The binder covers a mostly helical patch on an HTH cro/C1-type domain-containing protein from Lentisphaerota. Here a pair of arginines stands among small hydrophobic and hydroxyl-bearing side chains, with short loops to either side. The binder is an antibody Fv, and residues are numbered sequentially along each chain. Every structure and outcome below comes from computer prediction and may differ from real binding.

Target sequence: MSDNINIYMPAEVSRILADRARKLRLQYRMRQVTLSEKSGVPAISIRRFESTGMISLSSLLKIAGALNCLDKFLELFPPHEAGTMAELERVEGKKSRQRGTL

Starting binder: VH: QVQLVQSGAEVKKPGASVKVSCRASGYNFTDYDISWVRQAPGQGLEWMGWIDPEQGIADYSQKLQGRVTMTTDTSTNTVYMELRTLQSDDTAVYYCARDDYDPKNPDDYNGMDVWGQGTTVTVSS VL: DVVMTQSPLSLPVTLGQPASISCRSSQSLLLGNENNYLNWFQQGPGQSPRRLIYKASNRDSGVPDRFSGSGSGTDFTLKISRVEAEDVGVYYCMQYYDYPLTFGGGTKVEIK

Folding the sequences together gives this model.
Amino acid sequence: MSDNINIYMPAEVSRILADRARKLRLQYRMRQVTLSEKSGVPAISIRRFESTGMISLSSLLKIAGALNCLDKFLELFPPHEAGTMAELERVEGKKSRQRGTL
Amino acid sequence: QVQLVQSGAEVKKPGASVKVSCRASGYNFTDYDISWVRQAPGQGLEWMGWIDPEQGIADYSQKLQGRVTMTTDTSTNTVYMELRTLQSDDTAVYYCARDDYDPKNPDDYNGMDVWGQGTTVTVSS
Amino acid sequence: DVVMTQSPLSLPVTLGQPASISCRSSQSLLLGNENNYLNWFQQGPGQSPRRLIYKASNRDSGVPDRFSGSGSGTDFTLKISRVEAEDVGVYYCMQYYDYPLTFGGGTKVEIK
Repeated sequence: MSDNINIYMPAEVSRILADRARKLRLQYRMRQVTLSEKSGVPAISIRRFESTGMISLSSLLKIAGALNCLDKFLELFPPHEAGTMAELERVEGKKSRQRGTL
Repeated sequence: QVQLVQSGAEVKKPGASVKVSCRASGYNFTDYDISWVRQAPGQGLEWMGWIDPEQGIADYSQKLQGRVTMTTDTSTNTVYMELRTLQSDDTAVYYCARDDYDPKNPDDYNGMDVWGQGTTVTVSS
Repeated sequence: DVVMTQSPLSLPVTLGQPASISCRSSQSLLLGNENNYLNWFQQGPGQSPRRLIYKASNRDSGVPDRFSGSGSGTDFTLKISRVEAEDVGVYYCMQYYDYPLTFGGGTKVEIK
């Protein structure tokens, strides 16, 4: 595996997401007020987000929904399923079947 | 107590620049945007733009784009508005105002809850 | 730009009587059938503007309850139920639905 580590600060990620959101809105040929009407996020707030990267999670998710990429957020913090049935069977000193047998 | 205190009156010639200061106190300076609004003699109010003091990022009305610059100094809790290439129709009282928001919805701005005292800028030949 | 039209331009009133100020926008200020992005400001003689009402109908803290805002969409009203001497000044509506932010031309309230 390459040892190319990109270390982003949270503010940098916020600005990257804002730039990507702006570009996607423009690809859909939406004005900021149009995205506002589709998302329920005020147009001034969308403009501030696109400029600064600052936005609440709730509003960001509303924008993502209006841009048809809300499902991408479900890829963050994926559930970690330890103790699958196969893993529990391999361990053999199995103590509980409740977590890994799903 | 939330308070915005602006710099004093200025007299300028056409073609010059003016830089107006707005010092905030009584709240966490970087938590709120500052808008700038001007009022020509005997006329109404005109929004000029706003600045995010945390990031130093500003957004300007298209009418003033290219002539106005807003900056911050977080060590003194101060916002600056500089207007360049002054003309006689830039004669106005210039106000800074804090943009508040709904605490339950921090992206839902209510806008301009506290105003500075105003700075008179006169542009005359 | 969203054009904000106020009427009347001048409003002489008798102390203790009601006053009503109209503000009309060139487009709807209602988002999501929930909030109208309109504020009302009061500017006394020689003073800075003071916000009275935000989101069309929400009175700011410290604003007397004789002030009320109403309306939705494109038509908005500021009412003063009983005008007092301290209410003299110019009243402005402002929209913040779409940028640039725009103000009405003002309504001057005077005691006659």

Binder residues are marked heavy or light, and the others belong to the target. At the outset, heavy D33 and heavy D59 form salt bridges with R48 and R47, while heavy D107 hydrogen-bonds to S45, S56 and S59. The light chain lies over V33, E37, P42 and I44. Each round is compared with the parent sequence, the best design up to that point.

## Round 1

Could heavy Y101W + light Y99A cost the binder some of its predicted grip?

Prediction: No, the grip tightens greatly, and this becomes the parent sequence.

In CDR-H3, heavy Y101 has no lasting contact, whereas tryptophan lies against R48. A broad indole ring suits arginine's flat, charged group, which may explain the gain. In CDR-L3, light A99 still reaches R47 without a ring. The replacements come together, so neither takes sole credit.

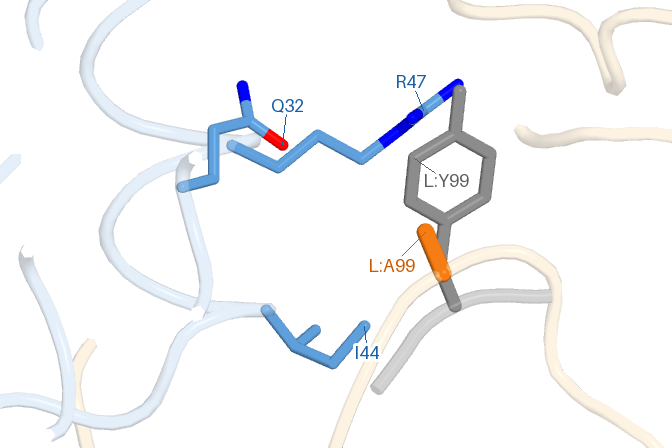
Light Y99A beside Q32, I44 and R47, with the old side chain gray, the new one orange and target residues blue. Throughout, dashed lines are the polar contacts of just the one model drawn; the text follows the consensus of the predictions, so the two can differ.

## Round 2

Can heavy W101Y + light Y97R be regarded as beneficial for predicted engagement?

Prediction: No, it is highly detrimental.

The parent has heavy W101 against R48, while light Y97 covers V33 and hydrogen-bonds to E37. Arginine could in principle pair with E37, but the variant has no dependable pose in which to check.

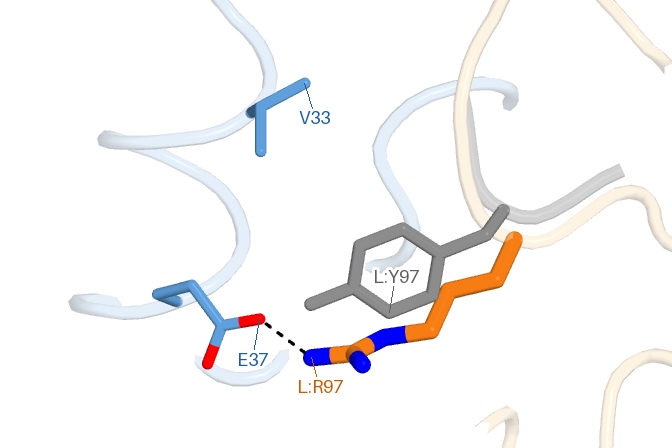
Light Y97R with V33 and E37.

## Round 3

Does heavy D59E + heavy D107S + light D98L + light L101M damage modelled binding?

Prediction: It does; binding suffers badly.

In the parent, heavy D59 pairs with R47, heavy D107 bonds to S56 and S59, light D98 pairs with R31, and light L101 touches I44. The variant cannot be placed reliably. Removing two carboxylates and lengthening another may disturb too much of this polar network.

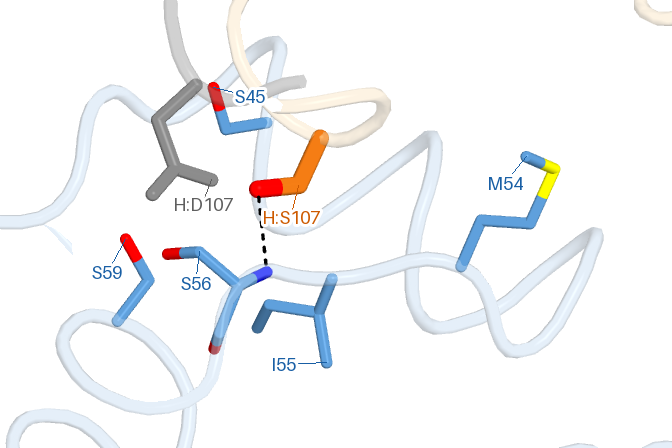
Heavy D107S with S45, M54, I55, S56 and S59.

## Round 4

Could heavy P106T + light D98I loosen the predicted grip?

Prediction: Yes, the grip loosens.

Heavy T106 brushes S45, R48 and the M54–S56 loop, where proline makes no stable contact. Light I98 keeps the contact with V33 and adds A43, but cannot form aspartate's salt bridge to R31. The added packing apparently fails to repay the lost charge pair or the loss of proline's stiffness.

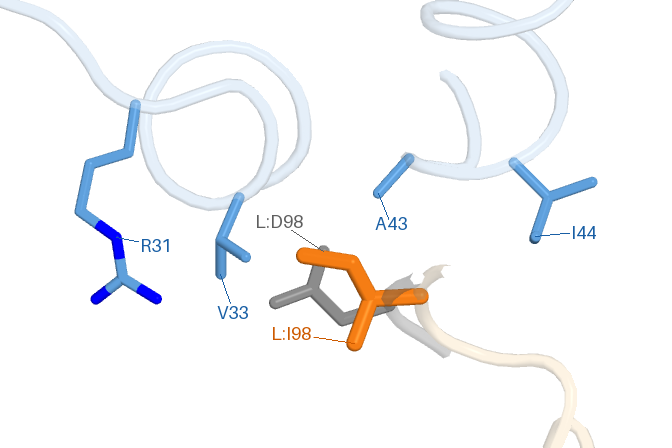
Light D98I among R31, V33, A43 and I44.

## Round 5

Is heavy W101F + light Y97I beneficial for modelled engagement?

Prediction: No, it is strongly detrimental.

Phenylalanine offers R48 a smaller ring, and isoleucine lacks the hydroxyl that light Y97 presents to E37. With no trustworthy pose, these remain possible causes. The same positions change together in round 2, so their effects are still entangled.

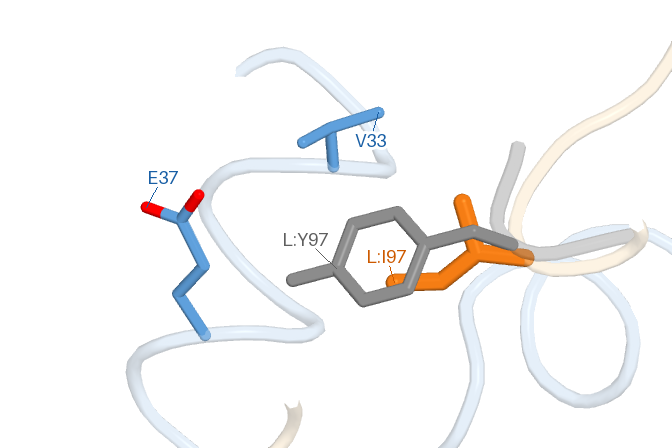
Light Y97I near V33 and E37.

## Round 6

Does heavy Y109S + light L101G harm predicted binding?

Prediction: It does; binding suffers severely.

Both original side chains rest on I44. Serine and glycine would probably leave that hydrophobic residue poorly covered and could unsettle the binder's own loops, although the variant's position is too uncertain to tell.

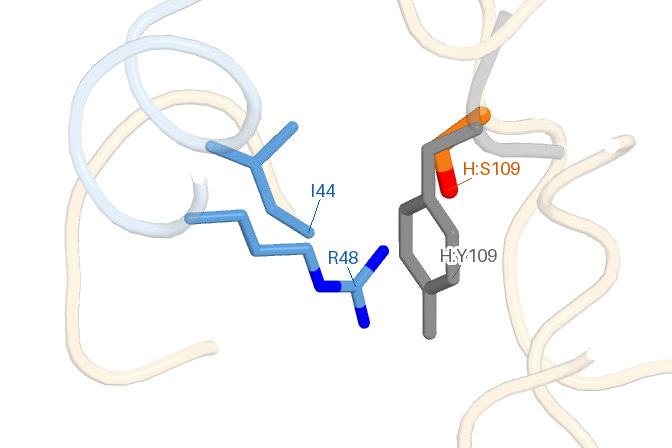
Heavy Y109S with I44 and R48.

## Round 7

Could heavy W101P + light N33G cost the binder some predicted grip?

Prediction: Yes, the grip loosens greatly.

Proline loses tryptophan's contact with R48, although heavy W50 now meets that arginine. Heavy Y109 leaves I44, and heavy Q55 loses its hydrogen bond to the T52 backbone. Light 33 has no steady contact in either form, making the missing indole the likelier cause, though glycine could alter CDR-L1.

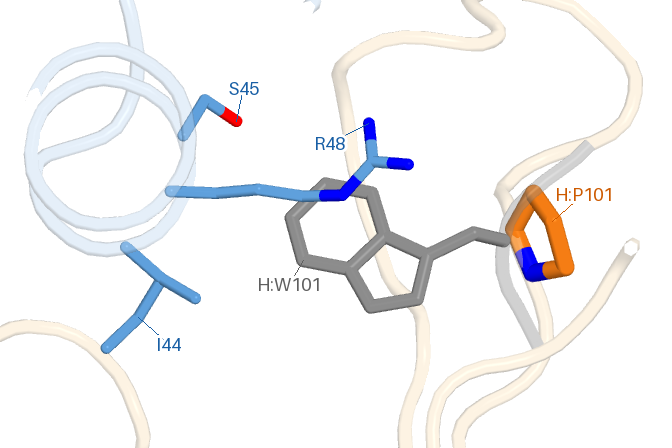
Heavy W101P beside I44, S45 and R48.

## Round 8

Can heavy D52Y + heavy I57V be regarded as helpful for predicted engagement?

Prediction: Yes, it is beneficial, and this becomes the parent sequence.

In CDR-H2, heavy D52 only grazes T52 and M54, while tyrosine settles against R48 and T52. Heavy V57 gives up isoleucine's packing on S51 and T52, just skimming R15 and S51. Light Y96 takes over from light L101 at I44, and heavy Q55 loses its bond to the T52 backbone. Another ring beside R48 plausibly outweighs the losses.

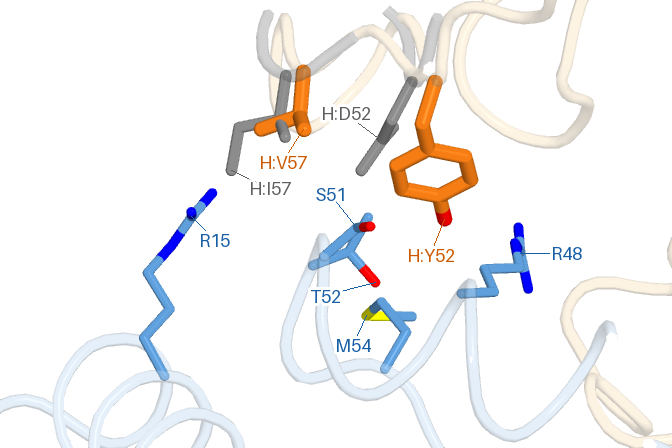
Heavy D52Y + heavy I57V with R15, R48, S51, T52 and M54.

## Round 9

Does light Y37Q + light Y97W + light D98N + light A99L damage modelled binding?

Prediction: It does; binding suffers.

Light Q37 scarcely reaches P42, which tyrosine covers. Light W97 touches E37 but loses the hydrogen bond and the V33 contact, and neutral light N98 forfeits the R31 salt bridge. Light L31 also leaves E37. Light L99 adds packing on I44, seemingly too little to compensate.

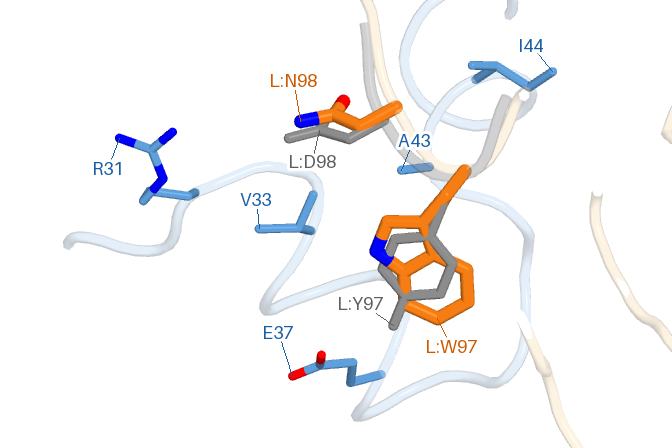
Light D98N + light Y97W with R31, V33, E37, A43 and I44.

## Round 10

Could heavy D100E + light E34R weaken the predicted grip?

Prediction: No, the grip stays about as before, and the parent sequence is kept.

Heavy 100 has no regular target contact either way. Light R34 brings a positive charge near K62, where glutamate has no steady contact. Light Y96 leaves I44, and light D98 loses its R31 salt bridge. These changes look unfavorable, so the contacts do not explain the even result.

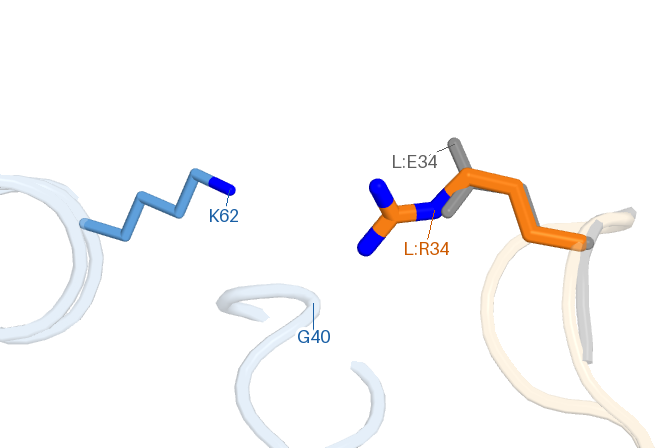
Light E34R with G40 and K62.

## Round 11

Is heavy Y52M + heavy V57S + heavy D59Y + heavy P106E beneficial for modelled engagement?

Prediction: No, it is very detrimental.

The replacements remove the ring beside R48 and T52, shed the charge that pairs with R47, and put an acid where proline touches hydrophobic I55. Heavy V57 has only marginal contacts to lose. No convincing pose emerges, so the cause stays open.

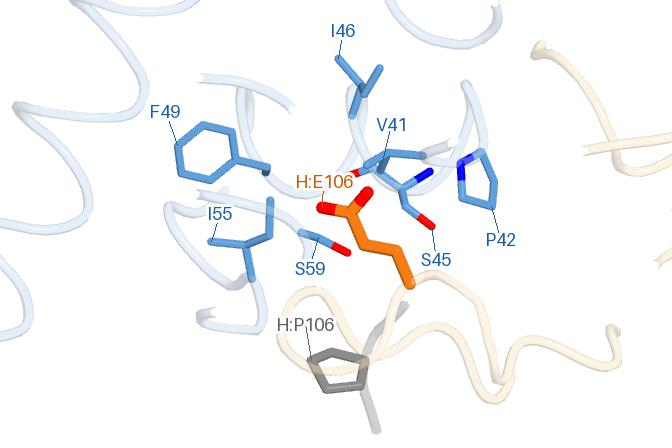
Heavy P106E, laid onto the earlier design's pose, near P42, S45, I46, F49, I55 and S59.

## Round 12

Does heavy D33N + heavy D59G impair predicted binding?

Prediction: It does; binding declines.

Heavy N33, in CDR-H1, loses the salt bridge to R48. Heavy G59 loses the one to R47 and hardly touches it. Heavy W50 gains contact with R47, but that evidently does not make up for leaving both arginines without these acidic partners.

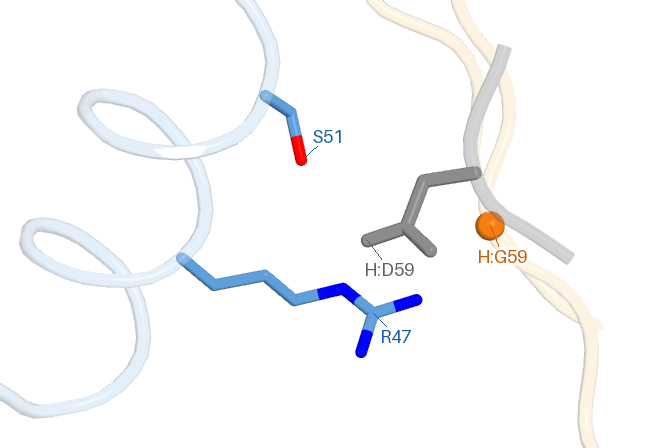
Heavy D59G beside R47 and S51.

## Round 13

Could heavy P53A + heavy D100E + light E34R + light Y96N cost the binder some predicted grip?

Prediction: No, the grip tightens, and this becomes the parent sequence.

Light N96 only grazes I44, against which tyrosine packs, and the other replaced positions have no steady contact before or after. Elsewhere, heavy D107 gains a hydrogen bond to S45 and a salt bridge to R48, and the backbone of heavy P106 bonds to R48. Heavy D33 releases R48, and light D98 eases off V33.

The gain therefore looks indirect, perhaps through a better-seated CDR-H3. Since heavy D100E + light E34R makes little difference in round 10, heavy P53A, light Y96N or the combination is probably responsible.

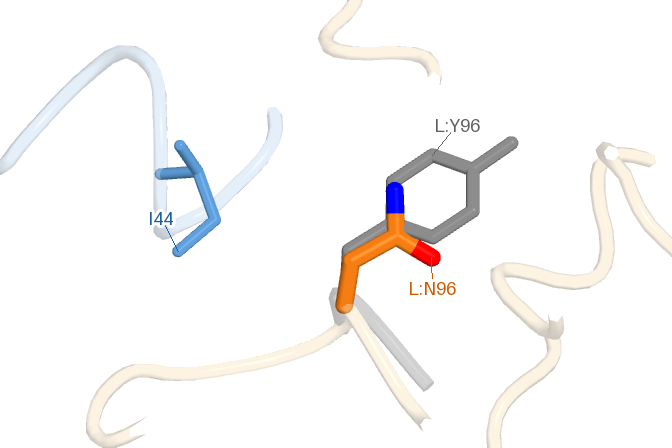
Light Y96N beside I44.

## Round 14

Can heavy D59Q + heavy D107N be regarded as beneficial for predicted engagement?

Prediction: No, it is detrimental.

Heavy Q59 still touches R47 and bonds to S51, but the salt bridge is gone. Heavy N107 has backbone-mediated bonds with S45 and S56, yet loses the R48 salt bridge and the bonds to the serine side chains. Neutral amides appear to be poor substitutes for this pair of acids.

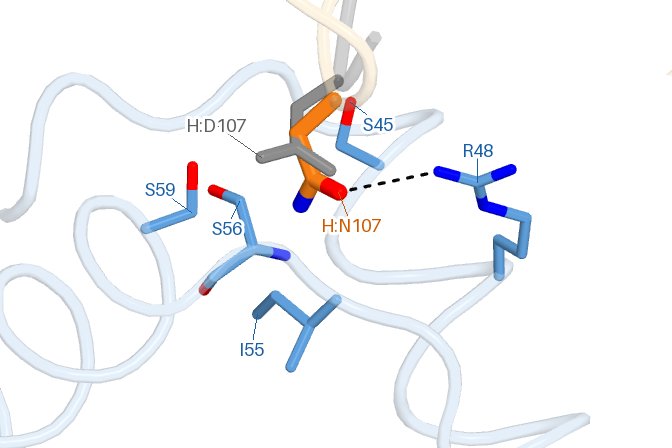
Heavy D107N with S45, R48, I55, S56 and S59.

## Round 15

Does heavy Q55F + heavy W101F + light L31E + light A99Y damage modelled binding?

Prediction: It does; binding suffers greatly.

Heavy W101 spans I44, S45 and R48, whereas phenylalanine merely brushes R48. Light E31 keeps P42 but leaves E37, possibly through charge repulsion. Heavy P106 and heavy D107 lose their bonds to R48, although heavy D33 regains its own. New packing by heavy F55 on M54 and light Y99 on I44 does not rescue the design.

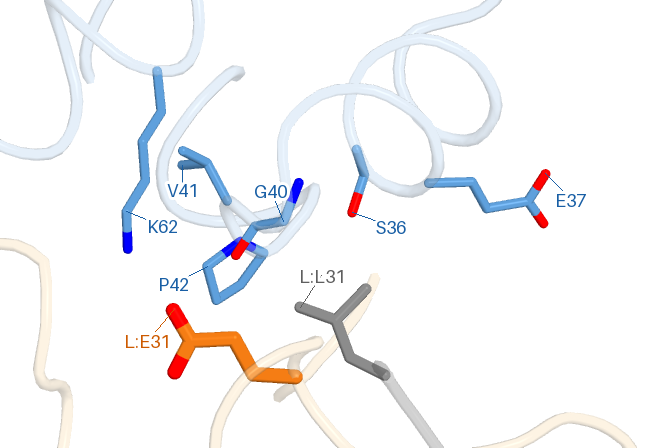
Light L31E near S36, E37, G40, V41, P42 and K62.

## Round 16

Could light L31I + light N96H loosen the predicted grip?

Prediction: Yes, the grip loosens.

In CDR-L1, light I31 retains P42 but exchanges E37 for G40. Light H96, like asparagine, only skims I44. Heavy W101 loses contact with S45, and heavy D107 now bonds to that serine through its backbone instead of its side chain. Modest light-chain changes may thus shift how CDR-H3 sits.

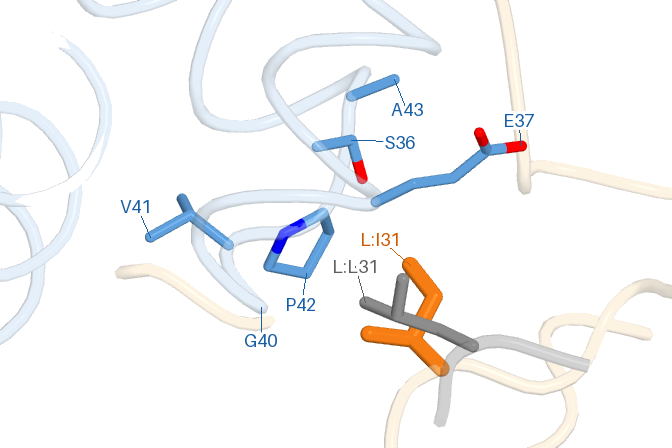
Light L31I with S36, E37, G40, V41, P42 and A43.

## Round 17

Is heavy D59Y + heavy P106Q + light D98Q + light A99W beneficial for modelled engagement?

Prediction: No, it is sharply detrimental.

Heavy Y59 lies against R47 without a salt bridge, while heavy Q106 preserves the backbone bond to R48. Light W99 adds contact with I44, and light Q98 packs against V33 as light Y97 leaves it. The lost charge pair is a reasonable suspect, though the contacts hardly explain so large a drop.

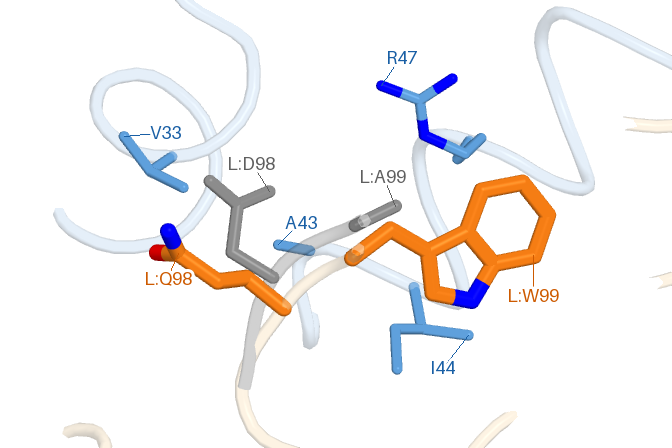
Light D98Q + light A99W with V33, A43, I44 and R47.

## Round 18

Does heavy P106W + light Y37W damage predicted binding?

Prediction: It doesn't; binding is roughly stable, and the parent sequence is kept.

Heavy W106 retains the backbone bond to R48 and adds packing on R48, I55 and S56. Light W37 covers P42 as tyrosine does. Both positions seem to tolerate a large ring, with no net reward for the extra contact.

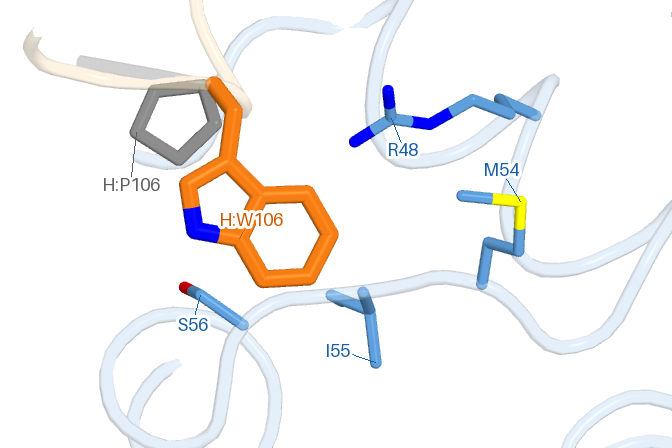
Heavy P106W with R48, M54, I55 and S56.

## What the predictions favor

The best design comes from round 13 and is predicted to bind far better than the start, with a confidently modelled interface. It carries heavy D52Y + P53A + I57V + D100E + Y101W and light E34R + Y96N + Y99A.

Final binder: VH: QVQLVQSGAEVKKPGASVKVSCRASGYNFTDYDISWVRQAPGQGLEWMGWIYAEQGVADYSQKLQGRVTMTTDTSTNTVYMELRTLQSDDTAVYYCARDEWDPKNPDDYNGMDVWGQGTTVTVSS VL: DVVMTQSPLSLPVTLGQPASISCRSSQSLLLGNRNNYLNWFQQGPGQSPRRLIYKASNRDSGVPDRFSGSGSGTDFTLKISRVEAEDVGVYYCMQNYDAPLTFGGGTKVEIK

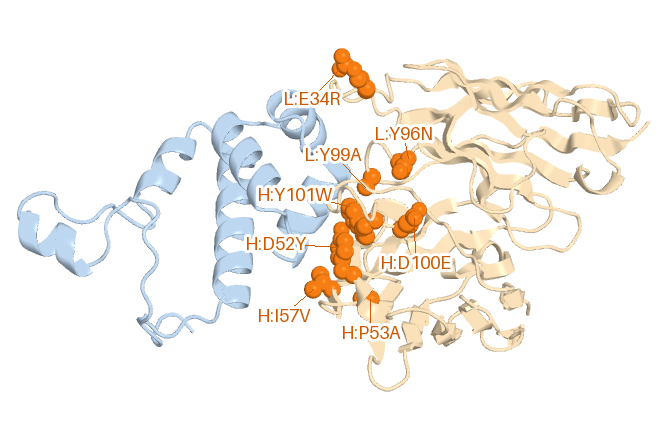
The final complex, with the target pale blue, the binder pale orange and side chains that differ from the start as orange spheres.

Because replacements always come in groups, preferences at single positions are inferences. The predictions favor meeting the target's arginines with both rings and acids. R48 is flanked by tryptophan at heavy 101 and tyrosine at heavy 52. Aspartate at heavy 107 pairs with it while bonding to S45, S56 and S59, and aspartate at heavy 59 pairs with R47.

Around that center, they favor aromatic cover for I44 from heavy W50, W101 and Y109, light L31 and an aromatic at light 37 over P42, and a tyrosine at light 97 that spans V33 and E37. A small alanine suffices at light 99.

They argue against shrinking heavy W101, neutralizing heavy D59 or D107, replacing light Y97 or L31, and stripping side chains from around I44. Added bulk is no substitute: designs that gain packing while giving up the R47 salt bridge consistently fare worse in the predictions.